# Meeting Arginines, an Aromatic Patch and a Proline Loop on One Toxin Surface

The site considered here poses three chemical problems side by side. One part is rich in arginine, whose positive charge calls for an answer. Another is a strand with exposed nonpolar and aromatic side chains. The third is a loop full of prolines, which are rigid and have few polar groups to offer. A small binder has to address all three at once, and each replacement tests whether one of its side chains suits the patch it faces.

The target is a toxin from Lactobacillaceae, and the sequence shown may be only one domain of it. The binder is a 67-residue miniprotein built from helices.

Target sequence: MGWGREAEVKQVIALVKSNREKWRMSHRRKNMAAMVTLGIDRDEILNEIYAKITWLDYVSGPENDNHTPPIPGPIWVFGLNLEDVECYLKFQIKNENIIFWISVHPAEHALVYPYKR

Starting binder sequence: MNLENFTEEEIKEMGYQSAEDFIEFVSDLPASNEQKKELLKLYKKYFKKLYGKEPSKKVEEFIKKLD

This is the structural model for those sequences.
């Protein structure tokens, strides 16, 4: 039983993919290092995510931002193999459907995918 | 803008980042302290434009450390 959250996850991934031109990625250290580790640049990483990500890749969310001050917008966590490496993906949906990828880097621990069997 | 070859659009988009992540980014830049201060001041401007409030006081504290 998860049809309410399942429907929400499907809707959010459809929204994310329909706004590809509004994707932005954080310059945080782990993301910059991930480009080196994966051997591909930002555009290539985002293109691979776009080509591969589905609702089945959902891990957790939505969550509220807990920074000070809080930045508005729900935060979602997904997982995906990029260049054969399991990666931790976290994005925040901001105003005007800007998709801000906070985290795109190798997972430090195995991820759990509620909708994969 | 002309800071370390960042475009004006790239600088505006940096305002989306949390203060902690932006400070980390600036700390790692191979830039002078004056260039770092200018970026942090622009970040404050664009963060406020985007969210209607000032970013964390950590930003101002970091600017002062660069003097």
């Amino acid at each position: 039983m998860g049809w309410g959250r399942e429907a929400e996850v499907k809707q959010v991934i459809a929204l994310v993919k329909s706004n590809r031109e509004k994707w932005r990625m954080s310059h945080r250290r782990k993301n910059m290092a991930a480009m080196v580790t994966l051997g591909i640049d930002r555009d290539e990483i985002l293109n691979e995510i776009y080509a591969k990500i589905t609702w089945l890749d959902y891990v957790s969310g939505p969550e509220n931002d807990n920074h000070t001050p809080p930045i508005p917008g729900p935060i979602w966590v997904f997982g995906l193999n990029l260049e054969d490496v399991e990666c931790y993906l976290k994005f925040q949906i901001k105003n005007e459907n800007i998709i801000f990828w906070i985290s795109v880097h190798p997972a430090e621990h195995a991820l759990v995918y509620p909708y994969k069997r | 803008m002309n800071l370390e070859n960042f475009t004006e659009e790239e600088i505006k988009e940096m305002g989306y980042q949390s203060a902690e992540d932006f400070i980390e980014f600036v700390s790692d830049l191979p830039a002078s302290n004056e260039q770092k201060k200018e970026l942090l001041k622009l970040y404050k401007k664009y963060f406020k434009k985007l969210y209607g409030k000032e970013p964390s006081k950590k930003v101002e504290e970091f600017i002062k450390k660069l003097d």

All structures here are computed models, and whether a replacement helps or hurts binding is likewise a computer prediction that no experiment has checked.

In the starting model, helices 1 and 2 of the binder carry acids that face the target's arginines: Glu13 pairs with Arg24, Asp21 with Arg28, and Glu24 and Asp28 with Arg29. Binder Tyr16 lies against the target strands. Binder Phe47, Tyr51 and Lys53 cover the target loop from Pro69 to Pro72. This starting design is the first running best.

## Trial 1: Ser18 to Asp with Phe25 to Ile

Ser18 sits in the loop between helices 1 and 2 and rests against target His67. Phe25, on helix 2, lies against target His27. The first replacement adds a negative charge, and the second trades an aromatic ring for a branched aliphatic chain.

Together they are predicted to weaken binding, so the starting design remains the running best. The model gives no dependable placement for the new side chains. The pair leaves open which replacement matters.

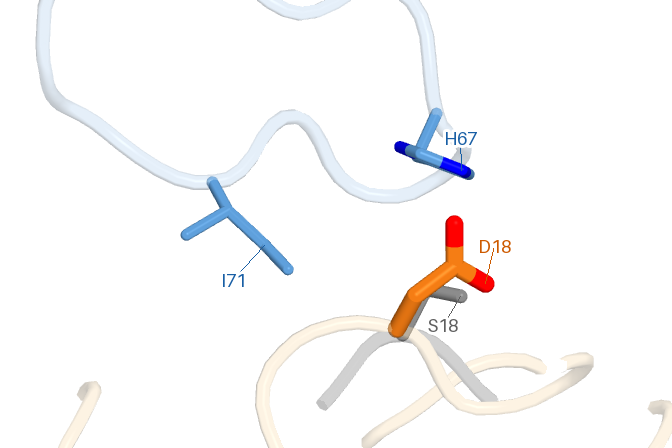
Binder Ser18 to Asp, laid onto the earlier pose, near target His67 and Ile71; old side chain gray, new one orange, target residues blue. Each close-up shows one of several predicted models, with close polar atoms joined by dashes; the text counts only contacts that most of the models share.

## Trial 2: Ser18 to Asp with Phe47 to His

The same loop replacement now comes with one on helix 3, where Phe47 lies against target Pro69 and Ile71. Histidine keeps an aromatic ring but is smaller and more polar.

Computed binding goes down, and the pair is not carried forward. The new contacts cannot be read with confidence. A more polar ring may suit the nonpolar Pro69 and Ile71 less well, but Asp18 could equally be responsible.

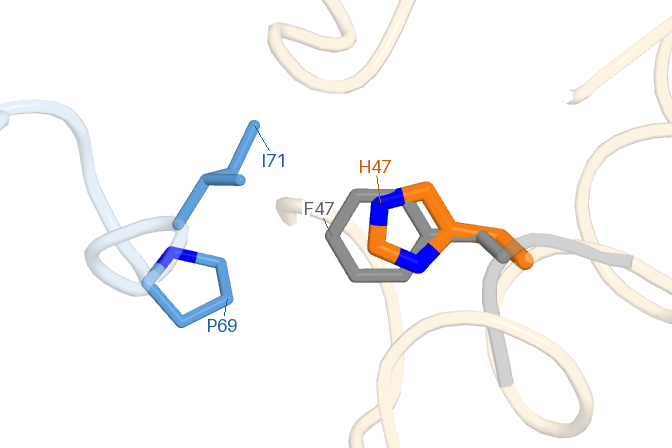
Binder Phe47 to His, laid onto the earlier pose, with target Pro69 and Ile71.

## Trial 3: Glu13 to Ala

Glu13, on helix 1, lies against target Arg24 and forms a salt bridge with it. Alanine has neither the charge nor the reach to do the same.

The replacement is predicted to be deleterious, and Glu13 stays. Although the variant's own arrangement is uncertain, the likely reason is simple: Arg24 loses its negatively charged partner.

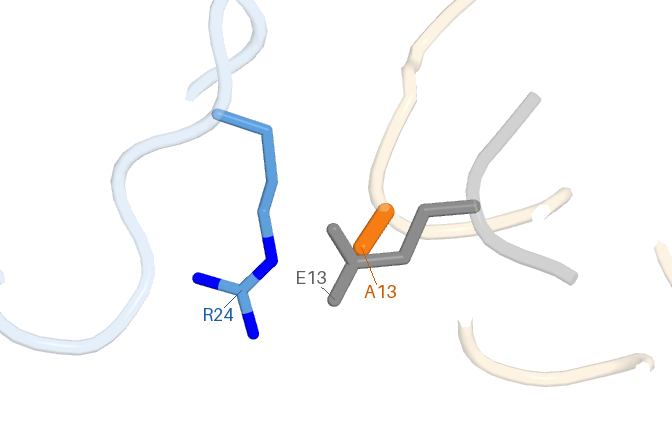
Binder Glu13 to Ala, laid onto the earlier pose, with target Arg24.

## Trial 4: Gln17 to Asn with Glu24 to Arg

Gln17 is in the loop after helix 1. Its side chain hydrogen-bonds to target Ser26 and to the backbone of target His27, and it also lies against Phe100. Glu24, on helix 2, forms a salt bridge with target Arg29 and hydrogen-bonds to that residue's backbone. Asparagine is a shorter amide, while arginine reverses the charge.

The combination is predicted to weaken binding, and the running best is unchanged. No trustworthy new contacts emerge. An arginine facing Arg29 would be expected to repel it, and the shorter amide may reach less well, but the two effects cannot be separated.

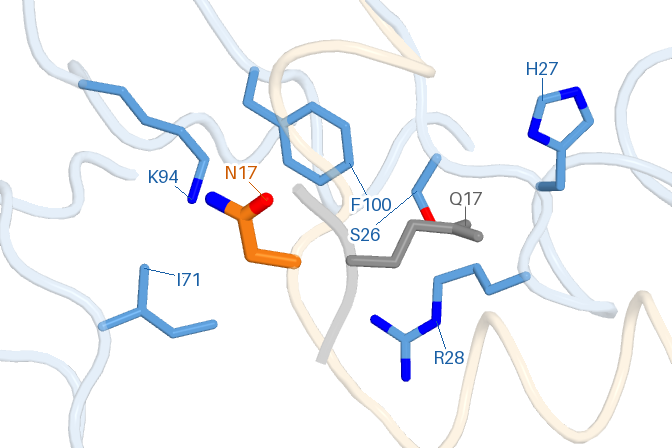
Binder Gln17 to Asn, laid onto the earlier pose, with target Ser26, His27, Arg28, Ile71, Lys94 and Phe100.

## Trial 5: Asp21 to Asn

Asp21, on helix 2, touches target Arg28 and forms a salt bridge with it. Asparagine is nearly the same size and still polar, so this trial mainly removes the charge.

Binding is predicted to suffer, and Asp21 is kept. The detailed contacts of Asn21 are unclear, but the loss of the charge pairing with Arg28 is the most plausible cause.

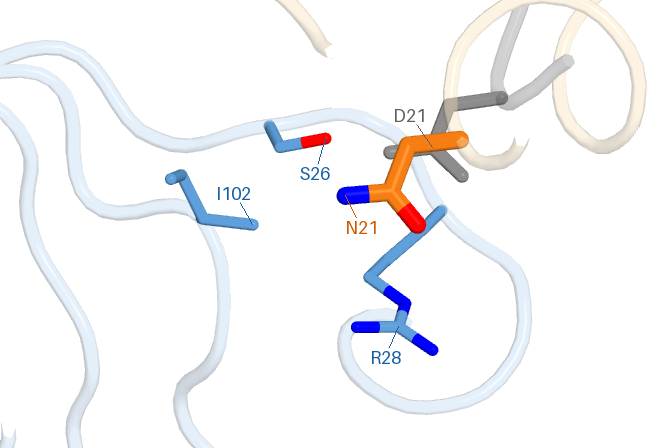
Binder Asp21 to Asn, with target Ser26, Arg28 and Ile102.

## Trial 6: Ser18 to Asp

Here the loop replacement stands alone. Ser18 is small and uncharged, and it touches target His67. Aspartate is somewhat larger and negatively charged.

On its own, it is still predicted to be deleterious, so serine remains. Asp18 is therefore enough to lower computed binding, though what Phe25 to Ile and Phe47 to His contributed earlier stays unknown. The model does not settle where Asp18 goes; the added charge or bulk may be poorly tolerated beside His67.

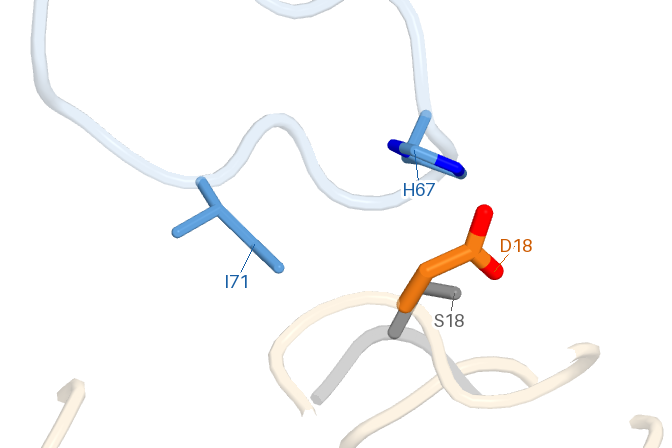
Binder Ser18 to Asp as a single replacement, laid onto the earlier pose, with target His67 and Ile71.

## Trial 7: Tyr16 to Arg

Tyr16, on helix 1, lies against target Lys94, Ile98 and Phe100, and its backbone hydrogen-bonds to Lys94. Arginine replaces the aromatic ring with a long, positively charged chain.

Computed binding falls, and Tyr16 is retained. There is no reliable view of the new side chain. A likely reason is that a positive charge sits poorly near Lys94 and gives up the ring's contact with Ile98 and Phe100.

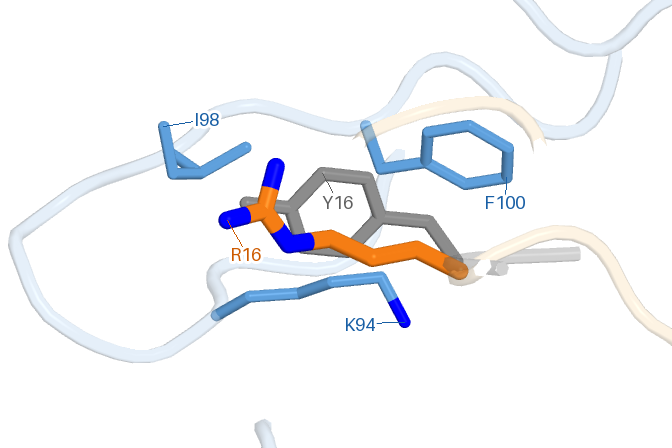
Binder Tyr16 to Arg, laid onto the earlier pose, with target Lys94, Ile98 and Phe100.

## Trial 8: Glu13 to Ile with Asp21 to Ala

Both replacements remove an acid: Glu13 from its salt bridge with target Arg24, and Asp21 from its salt bridge with target Arg28. Isoleucine brings nonpolar bulk, and alanine brings very little side chain.

The pair is predicted to be deleterious and is set aside. The resulting contacts are not resolved with confidence. Leaving both arginines without their acidic partners probably costs binding, but the share due to each position is unknown.

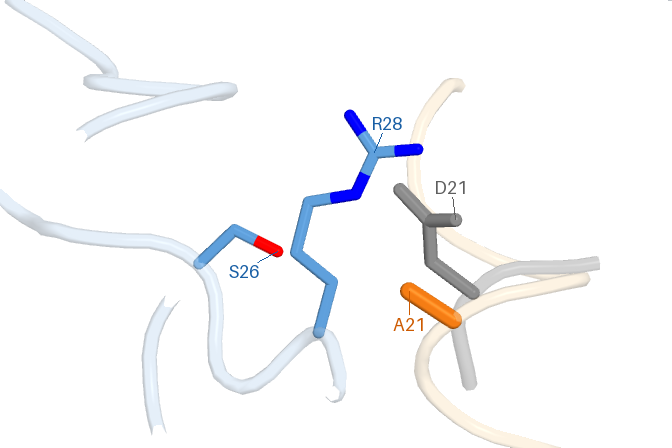
Binder Asp21 to Ala, laid onto the earlier pose, with target Ser26 and Arg28.

## Trial 9: Phe47 to Leu

Phe47, on helix 3, covers target Pro69 and Ile71. Leucine remains nonpolar but is smaller and has no ring.

Even this conservative replacement is predicted to weaken binding, and Phe47 stays. The variant's contacts are uncertain. The result is consistent with a need for the larger aromatic surface here, not merely for any nonpolar side chain.

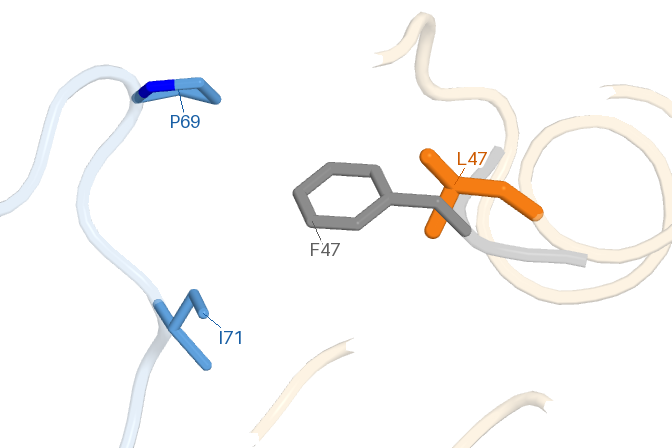
Binder Phe47 to Leu, laid onto the earlier pose, with target Pro69 and Ile71.

## Trial 10: Tyr16 to Gln

This trial returns to Tyr16 and its contacts with target Lys94, Ile98 and Phe100. Glutamine is polar but uncharged, so it removes the ring without adding a positive charge.

The prediction is again unfavorable, and the running best does not change. No firm contacts can be assigned to Gln16. Since a neutral replacement also fares worse, loss of the aromatic surface is a reasonable explanation.

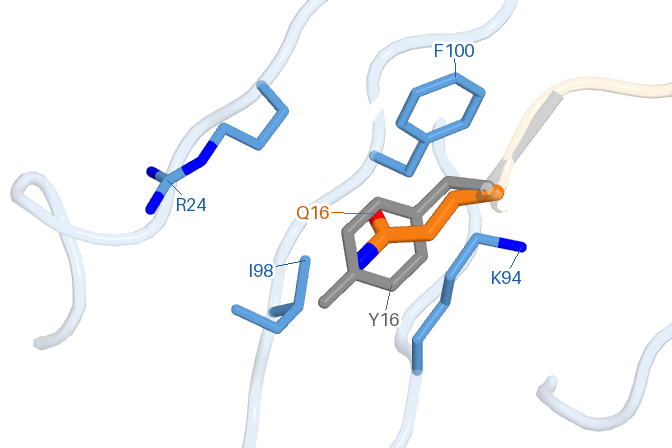
Binder Tyr16 to Gln, laid onto the earlier pose, with target Arg24, Lys94, Ile98 and Phe100.

## Trial 11: Glu13 to Lys with Glu24 to Lys

Glu13 pairs with target Arg24. Glu24 pairs with target Arg29 and hydrogen-bonds to its backbone. Both acids become positively charged lysines.

Together they are predicted to weaken binding, so both glutamates remain. The model offers no secure picture of the lysines. Like charges facing Arg24 and Arg29 are the probable problem, with no way to divide the blame.

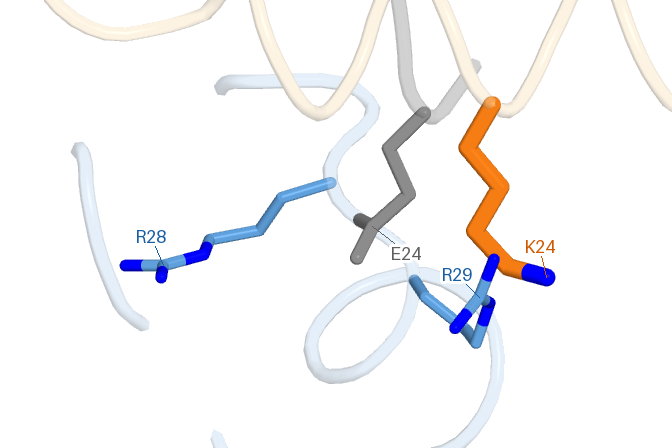
Binder Glu24 to Lys, laid onto the earlier pose, with target Arg28 and Arg29.

## Trial 12: Met14 to Phe with Lys53 to Phe

Met14, on helix 1, has no steady contact with the target. Lys53, in a loop near the end of the binder, lies against target Pro69, and its side chain hydrogen-bonds to the backbone of Pro70. Both positions receive a large aromatic ring.

Computed binding goes up by a large margin, and both replacements are carried forward in a new running best. Phe14 makes only a slight contact with target His27. Phe53 gives up the hydrogen bond but lies against both Pro69 and Pro72. Elsewhere, Gln17 now touches His27, Asp21 hydrogen-bonds to Ser26, and Phe47 no longer touches Pro69. A nonpolar ring plausibly suits the prolines better than a charged lysine, but the pair does not show how the gain is shared.

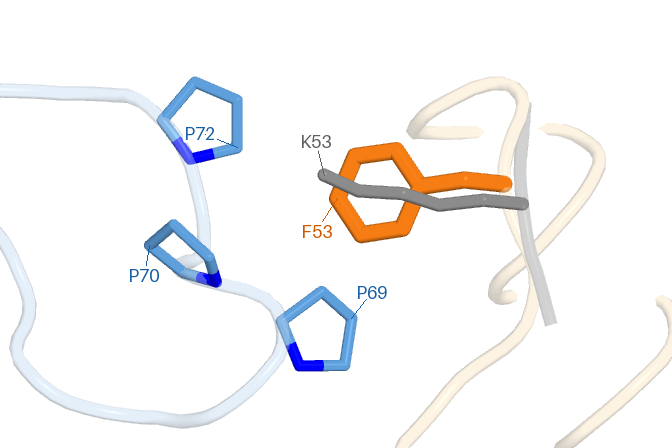
Binder Lys53 to Phe, with target Pro69, Pro70 and Pro72.

## Trial 13: Asp28 to Lys

In the new running best, Asp28 on helix 2 forms a salt bridge with target Arg29. Lysine reverses its charge.

The replacement is predicted to be strongly deleterious, and Asp28 is kept. The new side chain's position is not reliable, but a positive charge near Arg29 would be expected to repel it where aspartate attracts it.

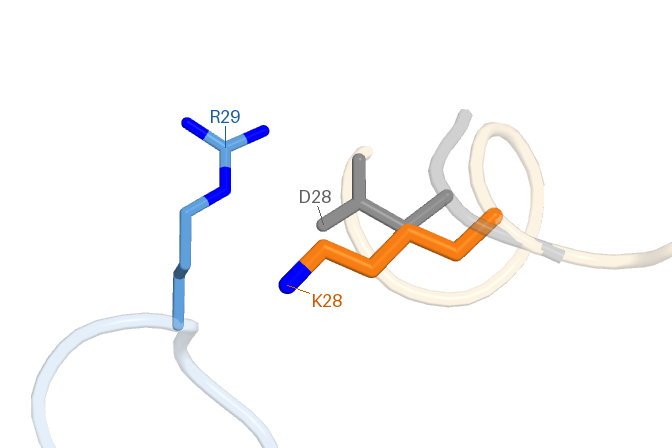
Binder Asp28 to Lys, laid onto the earlier pose, with target Arg29.

## Trial 14: Tyr51 to Met

Tyr51, on helix 3, lies against target Ile71 and Pro72 and hydrogen-bonds to Lys94. Methionine is flexible and nonpolar, with neither a ring nor a hydroxyl.

Binding is predicted to weaken, and Tyr51 stays. Met51 still touches Ile71 and lies against Lys94, but it loses Pro72 and the hydrogen bond. Asp21 also loses its hydrogen bond to Ser26. The likeliest reason is that methionine cannot replace tyrosine's mix of aromatic surface and polarity.

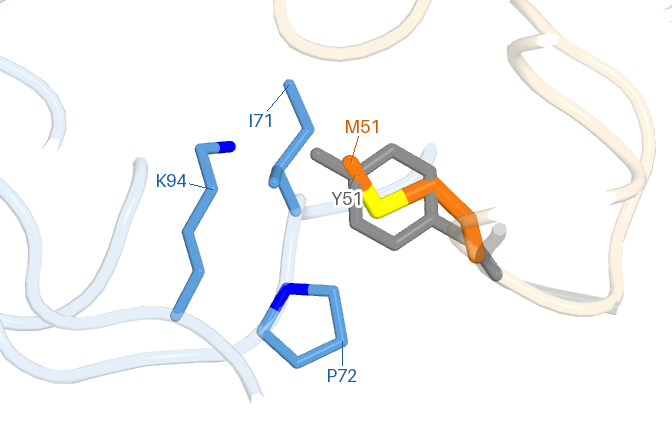
Binder Tyr51 to Met, with target Ile71, Pro72 and Lys94.

## Trial 15: Glu24 to Met with Glu54 to Ala

Glu24 forms a salt bridge with target Arg29 and hydrogen-bonds to its backbone. Glu54, in the loop beside Phe53, only grazes target Pro69. Both replacements remove a negative charge.

The pair is predicted to be deleterious and is not kept. Met24 still lies against Arg29, but without the salt bridge or hydrogen bond, while Ala54 grazes Pro69 much as before. Tyr51 gains contact with Lys94; Asp21 loses its hydrogen bond to Ser26 and its packing against Arg28. Losing the charge pairing at Arg29 may explain the result, though Ala54's part is not isolated.

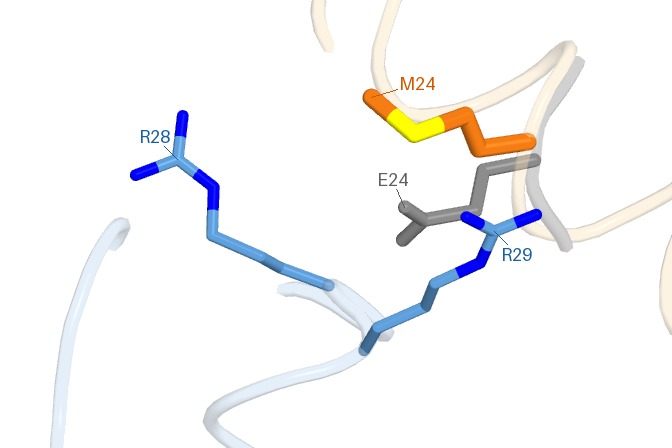
Binder Glu24 to Met, with target Arg28 and Arg29.

## Trial 16: Glu20 to Asp with Phe47 to Met

Glu20, on helix 2, makes a marginal contact with target His67. Phe47 lies against target Ile71 in the running best. Aspartate keeps the charge on a shorter chain, while methionine keeps a nonpolar side chain without the ring.

Computed binding drops sharply, and neither replacement is carried forward. Asp20 has no steady contact, Met47 still touches Ile71, and Asp21 loses its hydrogen bond to Ser26. These modest changes do not explain so large a drop, nor do they show which replacement drives it.

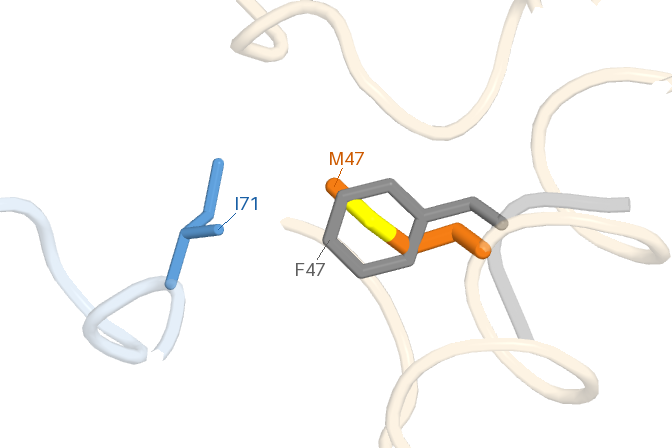
Binder Phe47 to Met, with target Ile71.

## Trial 17: Gln17 to Met

In the running best, Gln17 hydrogen-bonds to target Ser26 and to the backbone of His27, and lies against His27 and Phe100. Methionine cannot make those side-chain hydrogen bonds, but it offers a flexible, nonpolar chain.

The replacement is predicted to strengthen binding, and it joins Phe14 and Phe53 in the running best. Met17 lies against Ser26, His27, Arg28 and Phe100. The hydrogen bonds from Gln17 are gone, as is the one from Asp21 to Ser26. Broader nonpolar contact probably outweighs these losses.

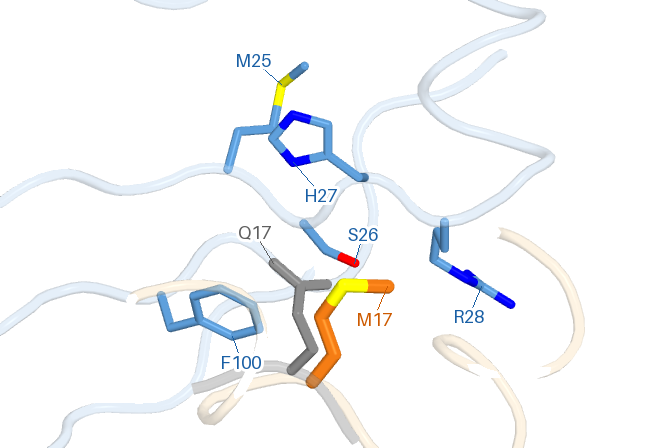
Binder Gln17 to Met, with target Met25, Ser26, His27, Arg28 and Phe100.

## The Overall Best Design

The overall best design carries Met14 to Phe, Gln17 to Met and Lys53 to Phe. Its computed binding is far better than that of the starting design.

Final binder sequence: MNLENFTEEEIKEFGYMSAEDFIEFVSDLPASNEQKKELLKLYKKYFKKLYGFEPSKKVEEFIKKLD

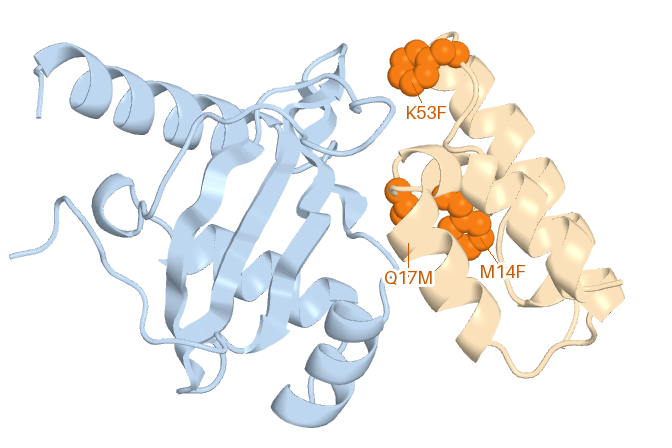
The whole final complex, with the target pale blue, the binder pale orange, and the side chains that differ from the start shown as orange spheres.

## What This Target Wants from a Binder

The predictions favor acids facing the arginines. Glu13 suits Arg24, Asp21 suits Arg28, and Glu24 and Asp28 suit Arg29. Single replacements support this at positions 13, 21 and 28; at 24, every replacement tried came with another. Avoid neutralizing these acids, and especially avoid a positive charge at position 28.

They also favor aromatic side chains at three binder positions. Tyr16 covers Lys94, Ile98 and Phe100, and neither arginine nor glutamine replaces it well. Phe47 faces Ile71, where leucine alone fares worse; the histidine and methionine results are consistent but come from pairs. Tyr51 combines contact with Ile71 and Pro72 with a hydrogen bond to Lys94, which methionine cannot match.

Near Pro69 and Pro72, a nonpolar ring at position 53 looks promising, although its benefit has not been separated from that of Phe14. At position 17, a flexible nonpolar side chain is favored over glutamine, even at the cost of hydrogen bonds. At position 18, beside His67, keep the small, uncharged serine and avoid aspartate. Phe25 touches His27, but its importance remains open because it was replaced only alongside Ser18.

The broader lesson is to match each patch: negative charge for the arginines, aromatic surface for the strand and proline loop, and nonpolar reach where it can span several neighbors. A hydrogen bond is worth keeping when it comes with a good fit, but the predictions do not favor preserving every one at any price.